Scientist: An arginine sits on a helix of our target, the leucine-responsive regulatory protein from Pseudomonas, and a nanobody is modelled against it. Both chains are numbered sequentially, without antibody numbering.

The target is MSETPCWRRLKRLEENGFISRYEAVLNKEALGYGIKAFVQLSVDAHTVEATRELEEKIKSHSGVFSFHNVTGDCDFIIQLICKNIDDYSFFIDKTLRDIPSIRKIKTFISLREITQNNHLNI

The starting nanobody is QVQLVESGGGLVQPGGSLRLSCAASGFTLSYYSINWYRQVPGQGLEWVTSIYTDGSTEYADSVKGRFTVSRDNPKSTVSLQMNSLKPEDTGVYYCMALLIGLTVELHWGQGTQVTVSS

The predicted pose of the binder on its target:
């Protein structure tokens, strides 16, 4: 298999919009991140503007790996990657300072990641 | 039953001083950080200052050098000394107790009114 057909096939996929981006899967432990947390938020935001400001403030934090508005007993779930428990506590404290509309926080610390799948299996 | 009660609010002239108190009952204050927020008329709730379990403090830029927060864990109280008060400091002041663990406990007081006007 020659290199020329492979890189041209990739280039064509990019140009046609089938590939929108490339991602690397990082070794978080080698980077010093020891904790993954799933943080549930319940908020009392009364306007679309207040909700958008909340969303921008949270997603700008460097440890936020994913951030979803969800159904059920909370409003948002954050997947947070932290170095240690102190780093988690700093995130919570800063978030509450910046977003006083947060009524409740509940966190689940990941003990073991059983699988991680970042693509569709067809 | 967890309770926080603020007191010490009132009417004061610009440049004056007030001392707010936040009294805790139903929980052990030493395990909680205490956070002061204010509701300014026509604006949202804004953070003012925090005092942590180790006694360290942080202040919003708008109040640095004018406000001092302190805690007295044996008396289950936190105090906010407000000096050199300005009309823009007018609002309802709330204390909030925060315990960070696997579940985050947030407990809010009912607020005390501070009015700074001549």

What surrounds that arginine?

Colleague: It is the target's R97, close to D93 and the nonpolar I92 and L96. Alongside runs a target strand carrying I105 and T107, which the binder's CDR3 follows. Every structure and binding outcome here comes from computation, not experiment.

Scientist: In CDR3, the binder's G101 makes a backbone hydrogen bond to the target's Y88. What does G101Y do to predicted affinity?

Colleague: It lowers it sharply. No reliable bound arrangement emerges. Glycine can adopt backbone angles that other residues resist, and the loop may need them.

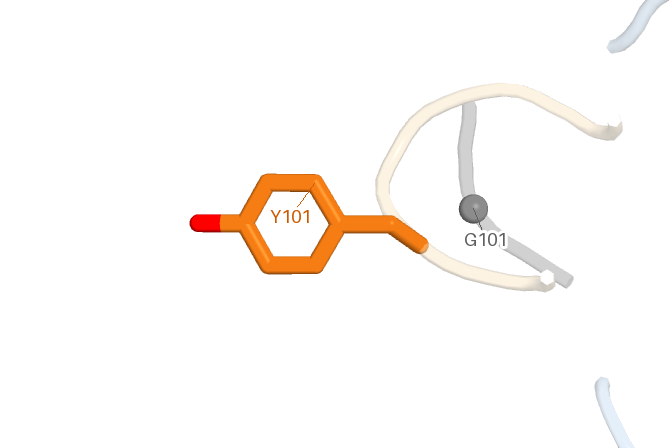
G101Y, with the old side chain gray and the new one orange; target residues, blue in these close-ups, are too distant to appear here. Only one of the repeated predictions is pictured each time, with dashes for its possible hydrogen bonds; the description keeps to bonds found in a majority of the models.

Scientist: Evaluate G101E, which puts a charge on that same backbone contact with Y88.

Colleague: Predicted affinity decreases, though less severely. The pose is again uncertain. With two such different side chains faring poorly, the loss of glycine is the likely common cause.

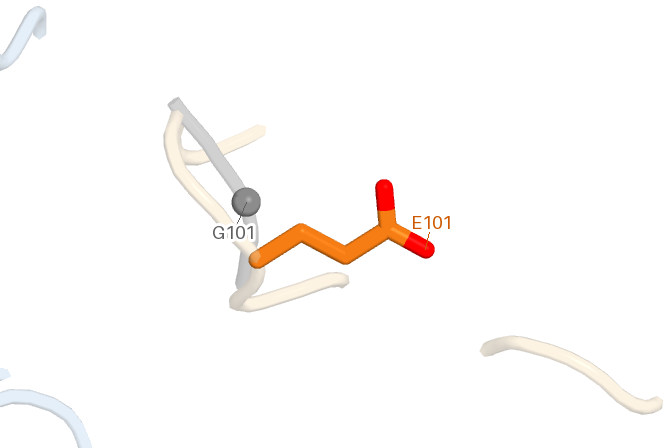
G101E, with no target residue near enough to draw.

Scientist: The binder's V104, also in CDR3, lies against the target's I92 and I105 and pairs backbones with I105. Is V104M stronger or weaker?

Colleague: Much weaker in the prediction, with no dependable pose. Valine's branched side chain suits an extended strand, and the longer methionine may not fit where the backbones meet.

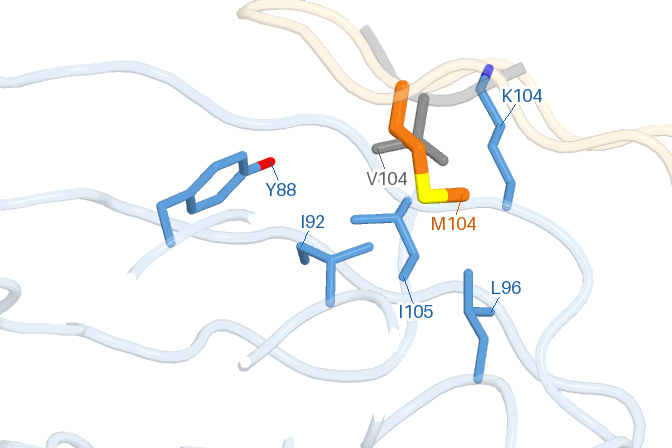
V104M amid the target's Y88, I92, L96, K104 and I105.

Scientist: V104I keeps the branching next to I92 and I105 and adds a carbon. What does that do?

Colleague: It greatly lowers predicted affinity. The binder has no clear placement, which suggests that even a little extra bulk is too much here.

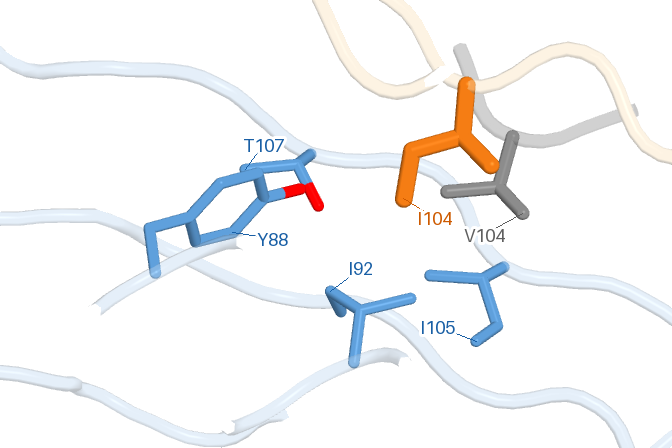
V104I with the target's Y88, I92, I105 and T107.

Scientist: How do you assess G101V, at the glycine whose backbone bonds to Y88?

Colleague: Computed affinity falls steeply, and the docking is unresolved. Valine restricts the backbone, probably working against the shape this loop needs.

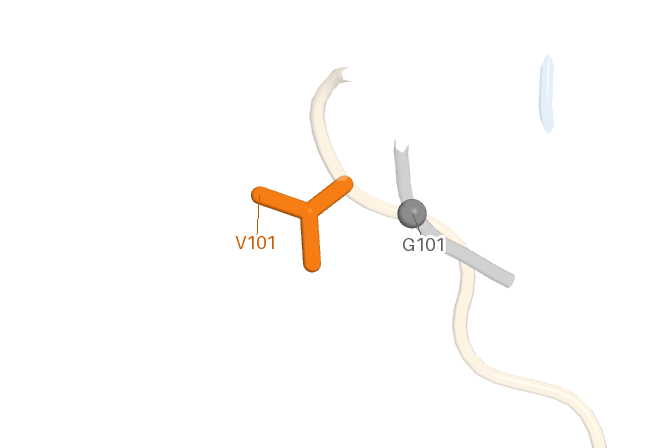
G101V, with no target residue within drawing range.

Scientist: In CDR2, the binder's E58 forms a salt bridge with the target's R97 but also sits near the negative D93. Stronger or weaker with E58D?

Colleague: Stronger, as predicted, so this becomes the best design so far. D58 keeps the salt bridge, rests against R97 and is no longer close to D93. The shorter acid seems to preserve the attraction while easing the repulsion.

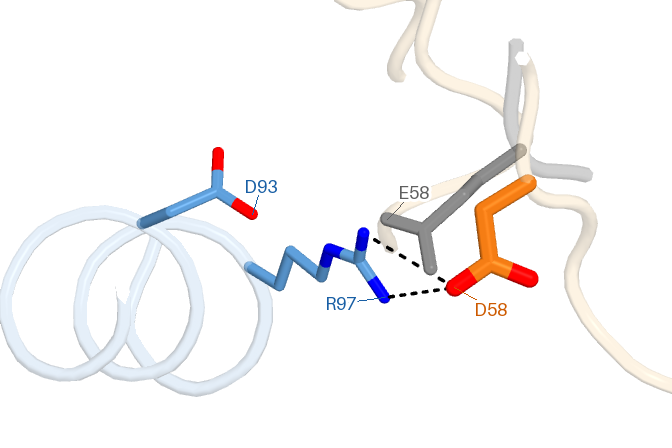
E58D beside the target's D93 and R97.

Scientist: With D58 in place, the binder's L106 in CDR3 leans on the target's L96. What does L106T do to affinity?

Colleague: It cuts predicted affinity heavily. Threonine only grazes the target's L96 and R103. Being shorter and more polar, it probably leaves that nonpolar surface poorly covered.

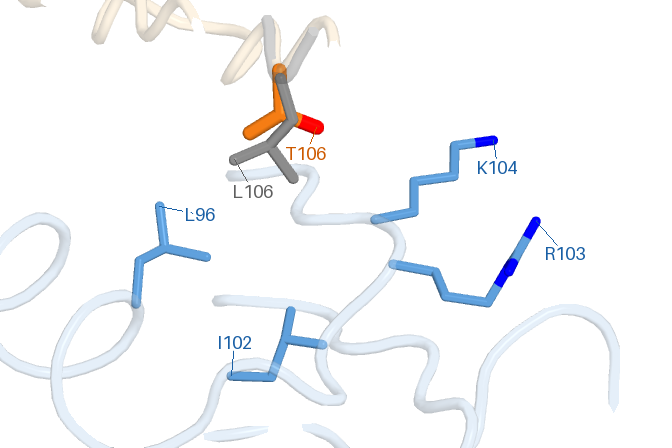
L106T near the target's L96, I102, R103 and K104.

Scientist: Evaluate V104T, where the binder's valine touches I92 and I105.

Colleague: Predicted affinity increases, and the best design so far now carries D58 and T104. Threonine contacts I105 and hydrogen-bonds to it backbone to backbone. The I92 contact goes, while the binder's L102 gains one with the target's T107. Keeping valine's size and branching may let the strands settle together, though no specific role for the hydroxyl is evident.

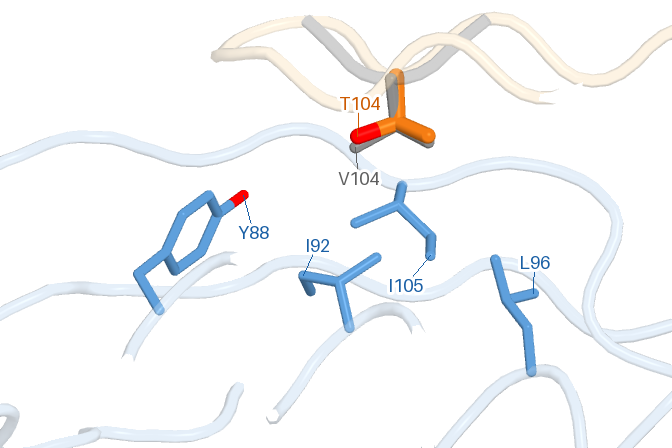
V104T among the target's Y88, I92, L96 and I105.

Scientist: In that design, the binder's L106 touches the target's L96 and R103. Which way does L106Y go?

Colleague: Toward far weaker predicted binding. No convincing complex forms in the model. A rigid aromatic ring is probably too large for the space leucine occupies.

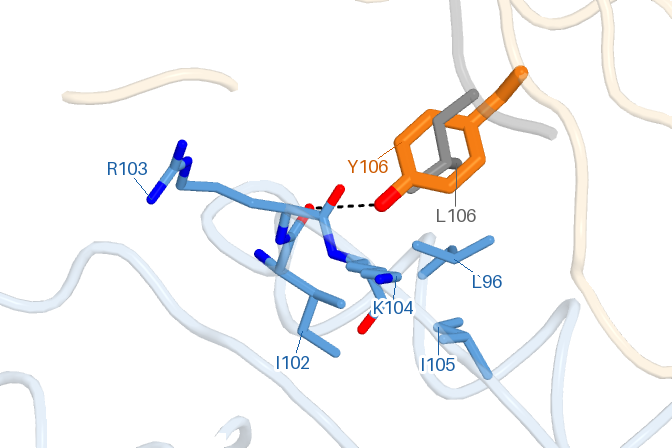
L106Y with the target's L96, I102, R103, K104 and I105.

Scientist: The binder's T104 has side-chain and backbone contact with I105. What does T104L do?

Colleague: It lowers expected affinity substantially and leaves the pose in doubt. Leucine is bigger and branches farther from the backbone, so it may crowd the paired strands.

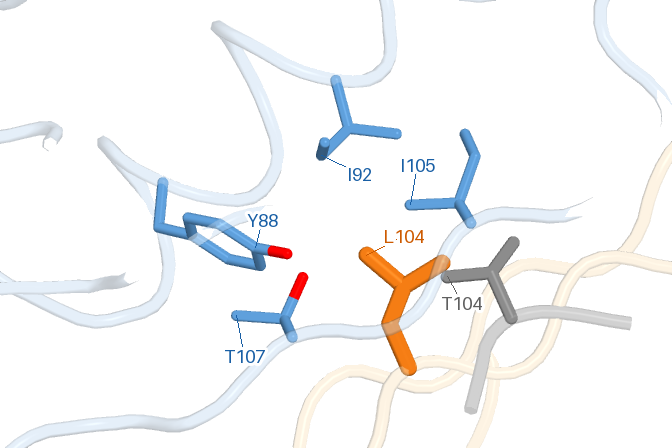
T104L alongside the target's Y88, I92, I105 and T107.

Scientist: Assess D58K, which reverses the charge of the binder residue salt-bridged to R97.

Colleague: Predicted affinity drops a long way, without a trustworthy pose. Lysine cannot make that salt bridge and would presumably repel the arginine.

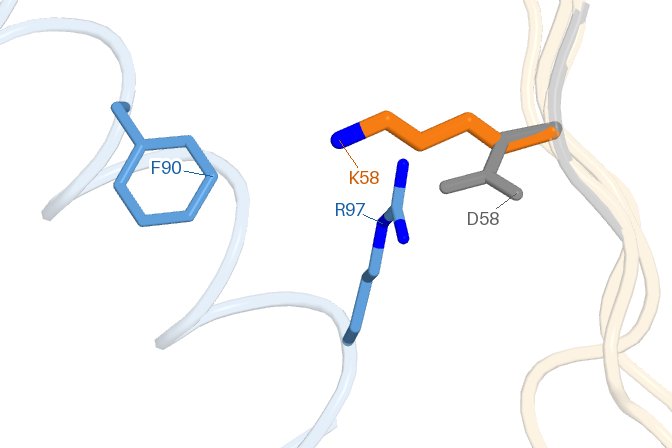
D58K laid onto the earlier design's pose, with the target's F90 and R97.

Scientist: T104N puts an amide where the binder's threonine meets I105. Stronger or weaker?

Colleague: Far weaker, by prediction. Asparagine keeps the I105 contacts and adds hydrogen bonds to the target's Y88 and the I105 backbone. However, the binder's I100 loses touch with the target's D93, and its L106 with R103. Accommodating the amide may shift the loop, costing more than the new bonds repay.

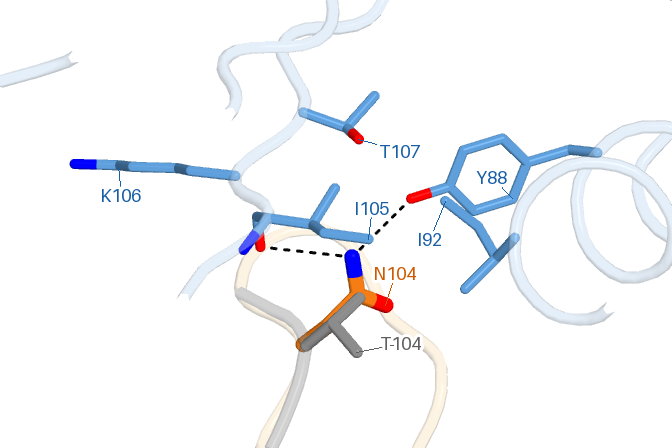
T104N with the target's Y88, I92, I105, K106 and T107.

Scientist: L106I moves the branch point of the binder's leucine that lies on L96 and R103. What happens to affinity?

Colleague: It rises in the prediction, so I106 joins D58 and T104 in the best design so far. Isoleucine keeps L96 and trades R103 for the target's I105, and the binder's framework W108 now meets the target's P100. The same bulk, differently shaped, appears to fit this nonpolar patch better.

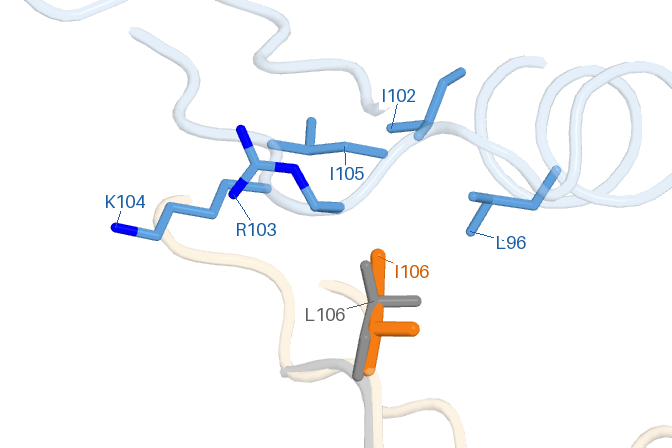
L106I beside the target's L96, I102, R103, K104 and I105.

Scientist: Evaluate G101P on that design, where the binder's glycine still bonds to Y88 through its backbone.

Colleague: Modelled affinity decreases drastically, and no pose can be relied on. Proline locks the backbone and lacks an amide hydrogen. Like the other replacements, it probably denies the loop a conformation open to glycine.

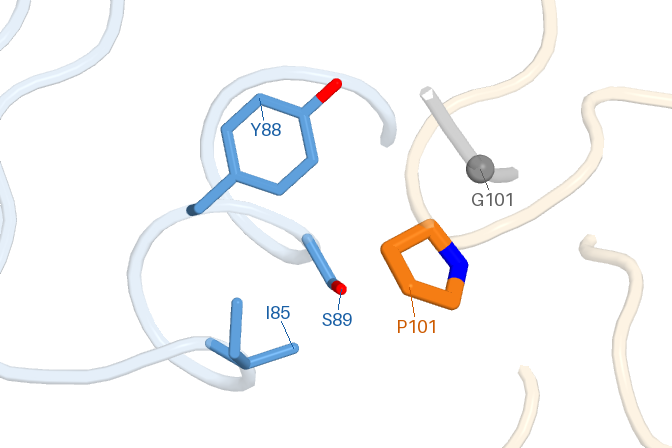
G101P near the target's I85, Y88 and S89.

Scientist: The binder's Y52, in CDR2, hydrogen-bonds to the target's D93 and R97 and lies against D93. Is Y52E stronger or weaker?

Colleague: Much weaker, as computed. Those contacts vanish, leaving a negative charge near D93. The binder's I100 also loses the target's Y88, and its I106 loses I105. Repulsion and the missing ring likely unsettle the wider interface.

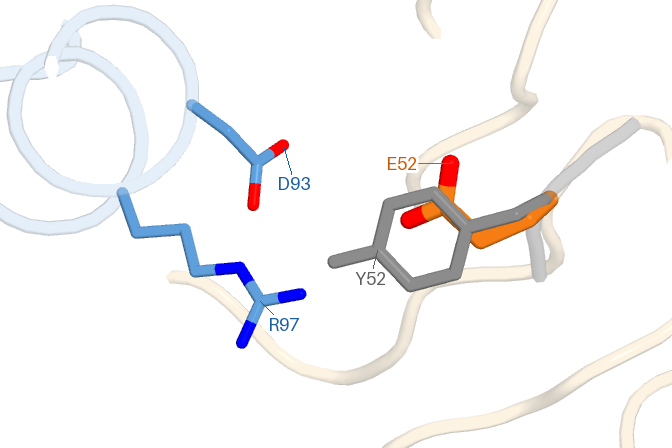
Y52E with the target's D93 and R97.

Scientist: What does I106V do, trimming a carbon from the binder side chain that touches L96 and I105?

Colleague: It lowers predicted affinity severely. Valine hardly reaches L96, and the binder's T104 side chain loses its contact with I105. Since valine and threonine both fare badly here, branching alone seems insufficient without length.

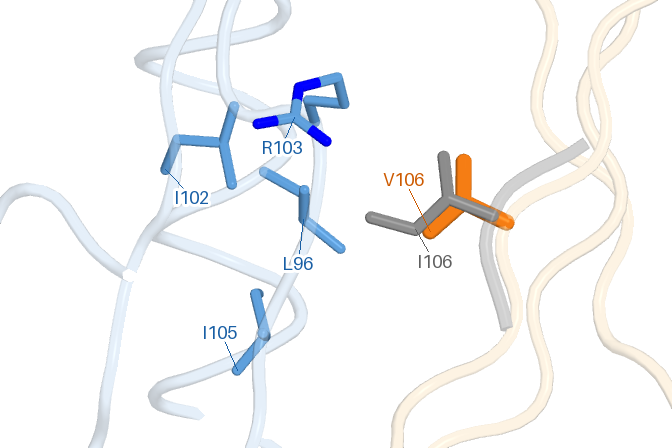
I106V near the target's L96, I102, R103 and I105.

Scientist: And the effect of T104M, replacing the binder's threonine paired with I105?

Colleague: A large decrease in predicted affinity, with no settled pose. Methionine was equally unwelcome in place of valine, so the edits carried forward do not appear to have made room for it.

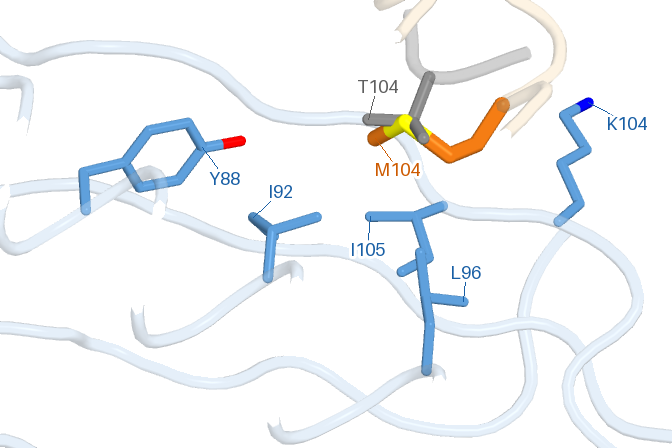
T104M amid the target's Y88, I92, L96, K104 and I105.

Scientist: The binder's S50, in CDR2, only brushes R97. Stronger or weaker with S50A?

Colleague: Neither; predicted binding is about equal, so serine stays. Alanine makes no consistent target contact, and the binder's Y37 stops resting on R97. The serine hydroxyl apparently contributes little.

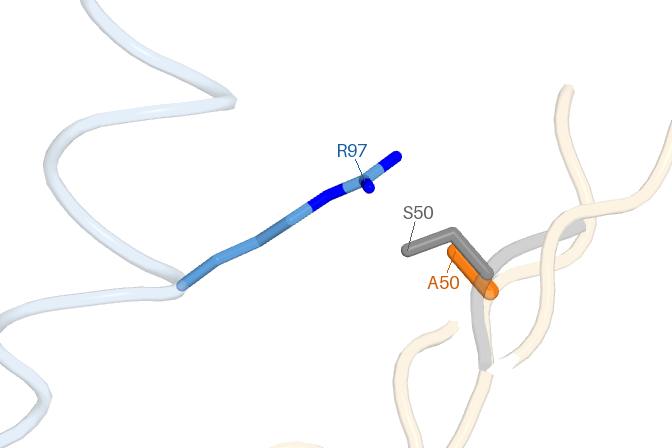
S50A beside the target's R97.

Scientist: Which design is best overall?

Colleague: The one combining E58D, V104T and L106I. It is predicted to bind far better than the start, with moderate confidence in the modelled interface.

Its sequence is QVQLVESGGGLVQPGGSLRLSCAASGFTLSYYSINWYRQVPGQGLEWVTSIYTDGSTDYADSVKGRFTVSRDNPKSTVSLQMNSLKPEDTGVYYCMALLIGLTTEIHWGQGTQVTVSS

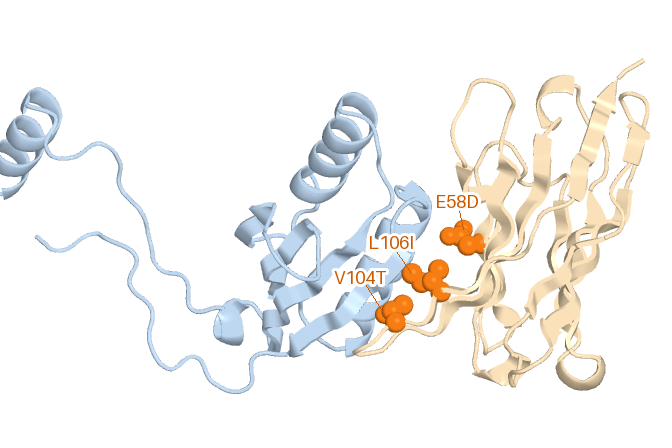
The whole final complex, with the target pale blue, the binder pale orange and the side chains that differ from the start as orange spheres.

Scientist: So what does this target want from a binder?

Colleague: Around the target's D93 and R97, the predictions favor a short acid at binder position 58, reaching the arginine while staying clear of the aspartate, and tyrosine at 52, bonding to both. Along the target's strand, they favor backbone pairing from CDR3 and a small side chain at 104 that branches next to the backbone, preferably threonine. At 106 they favor isoleucine, long enough to cover the target's L96 and I105, and at 101, glycine.

The binder's L98, I100 and L102 add nonpolar contacts, and its framework Y37, L45, W47 and W108 gather around the target's L96, R97 and P100, though no edit tests those. The predictions argue against replacing G101, a positive charge at 58, an acid at 52, anything larger than valine or threonine at 104, and a shortened or aromatic side chain at 106.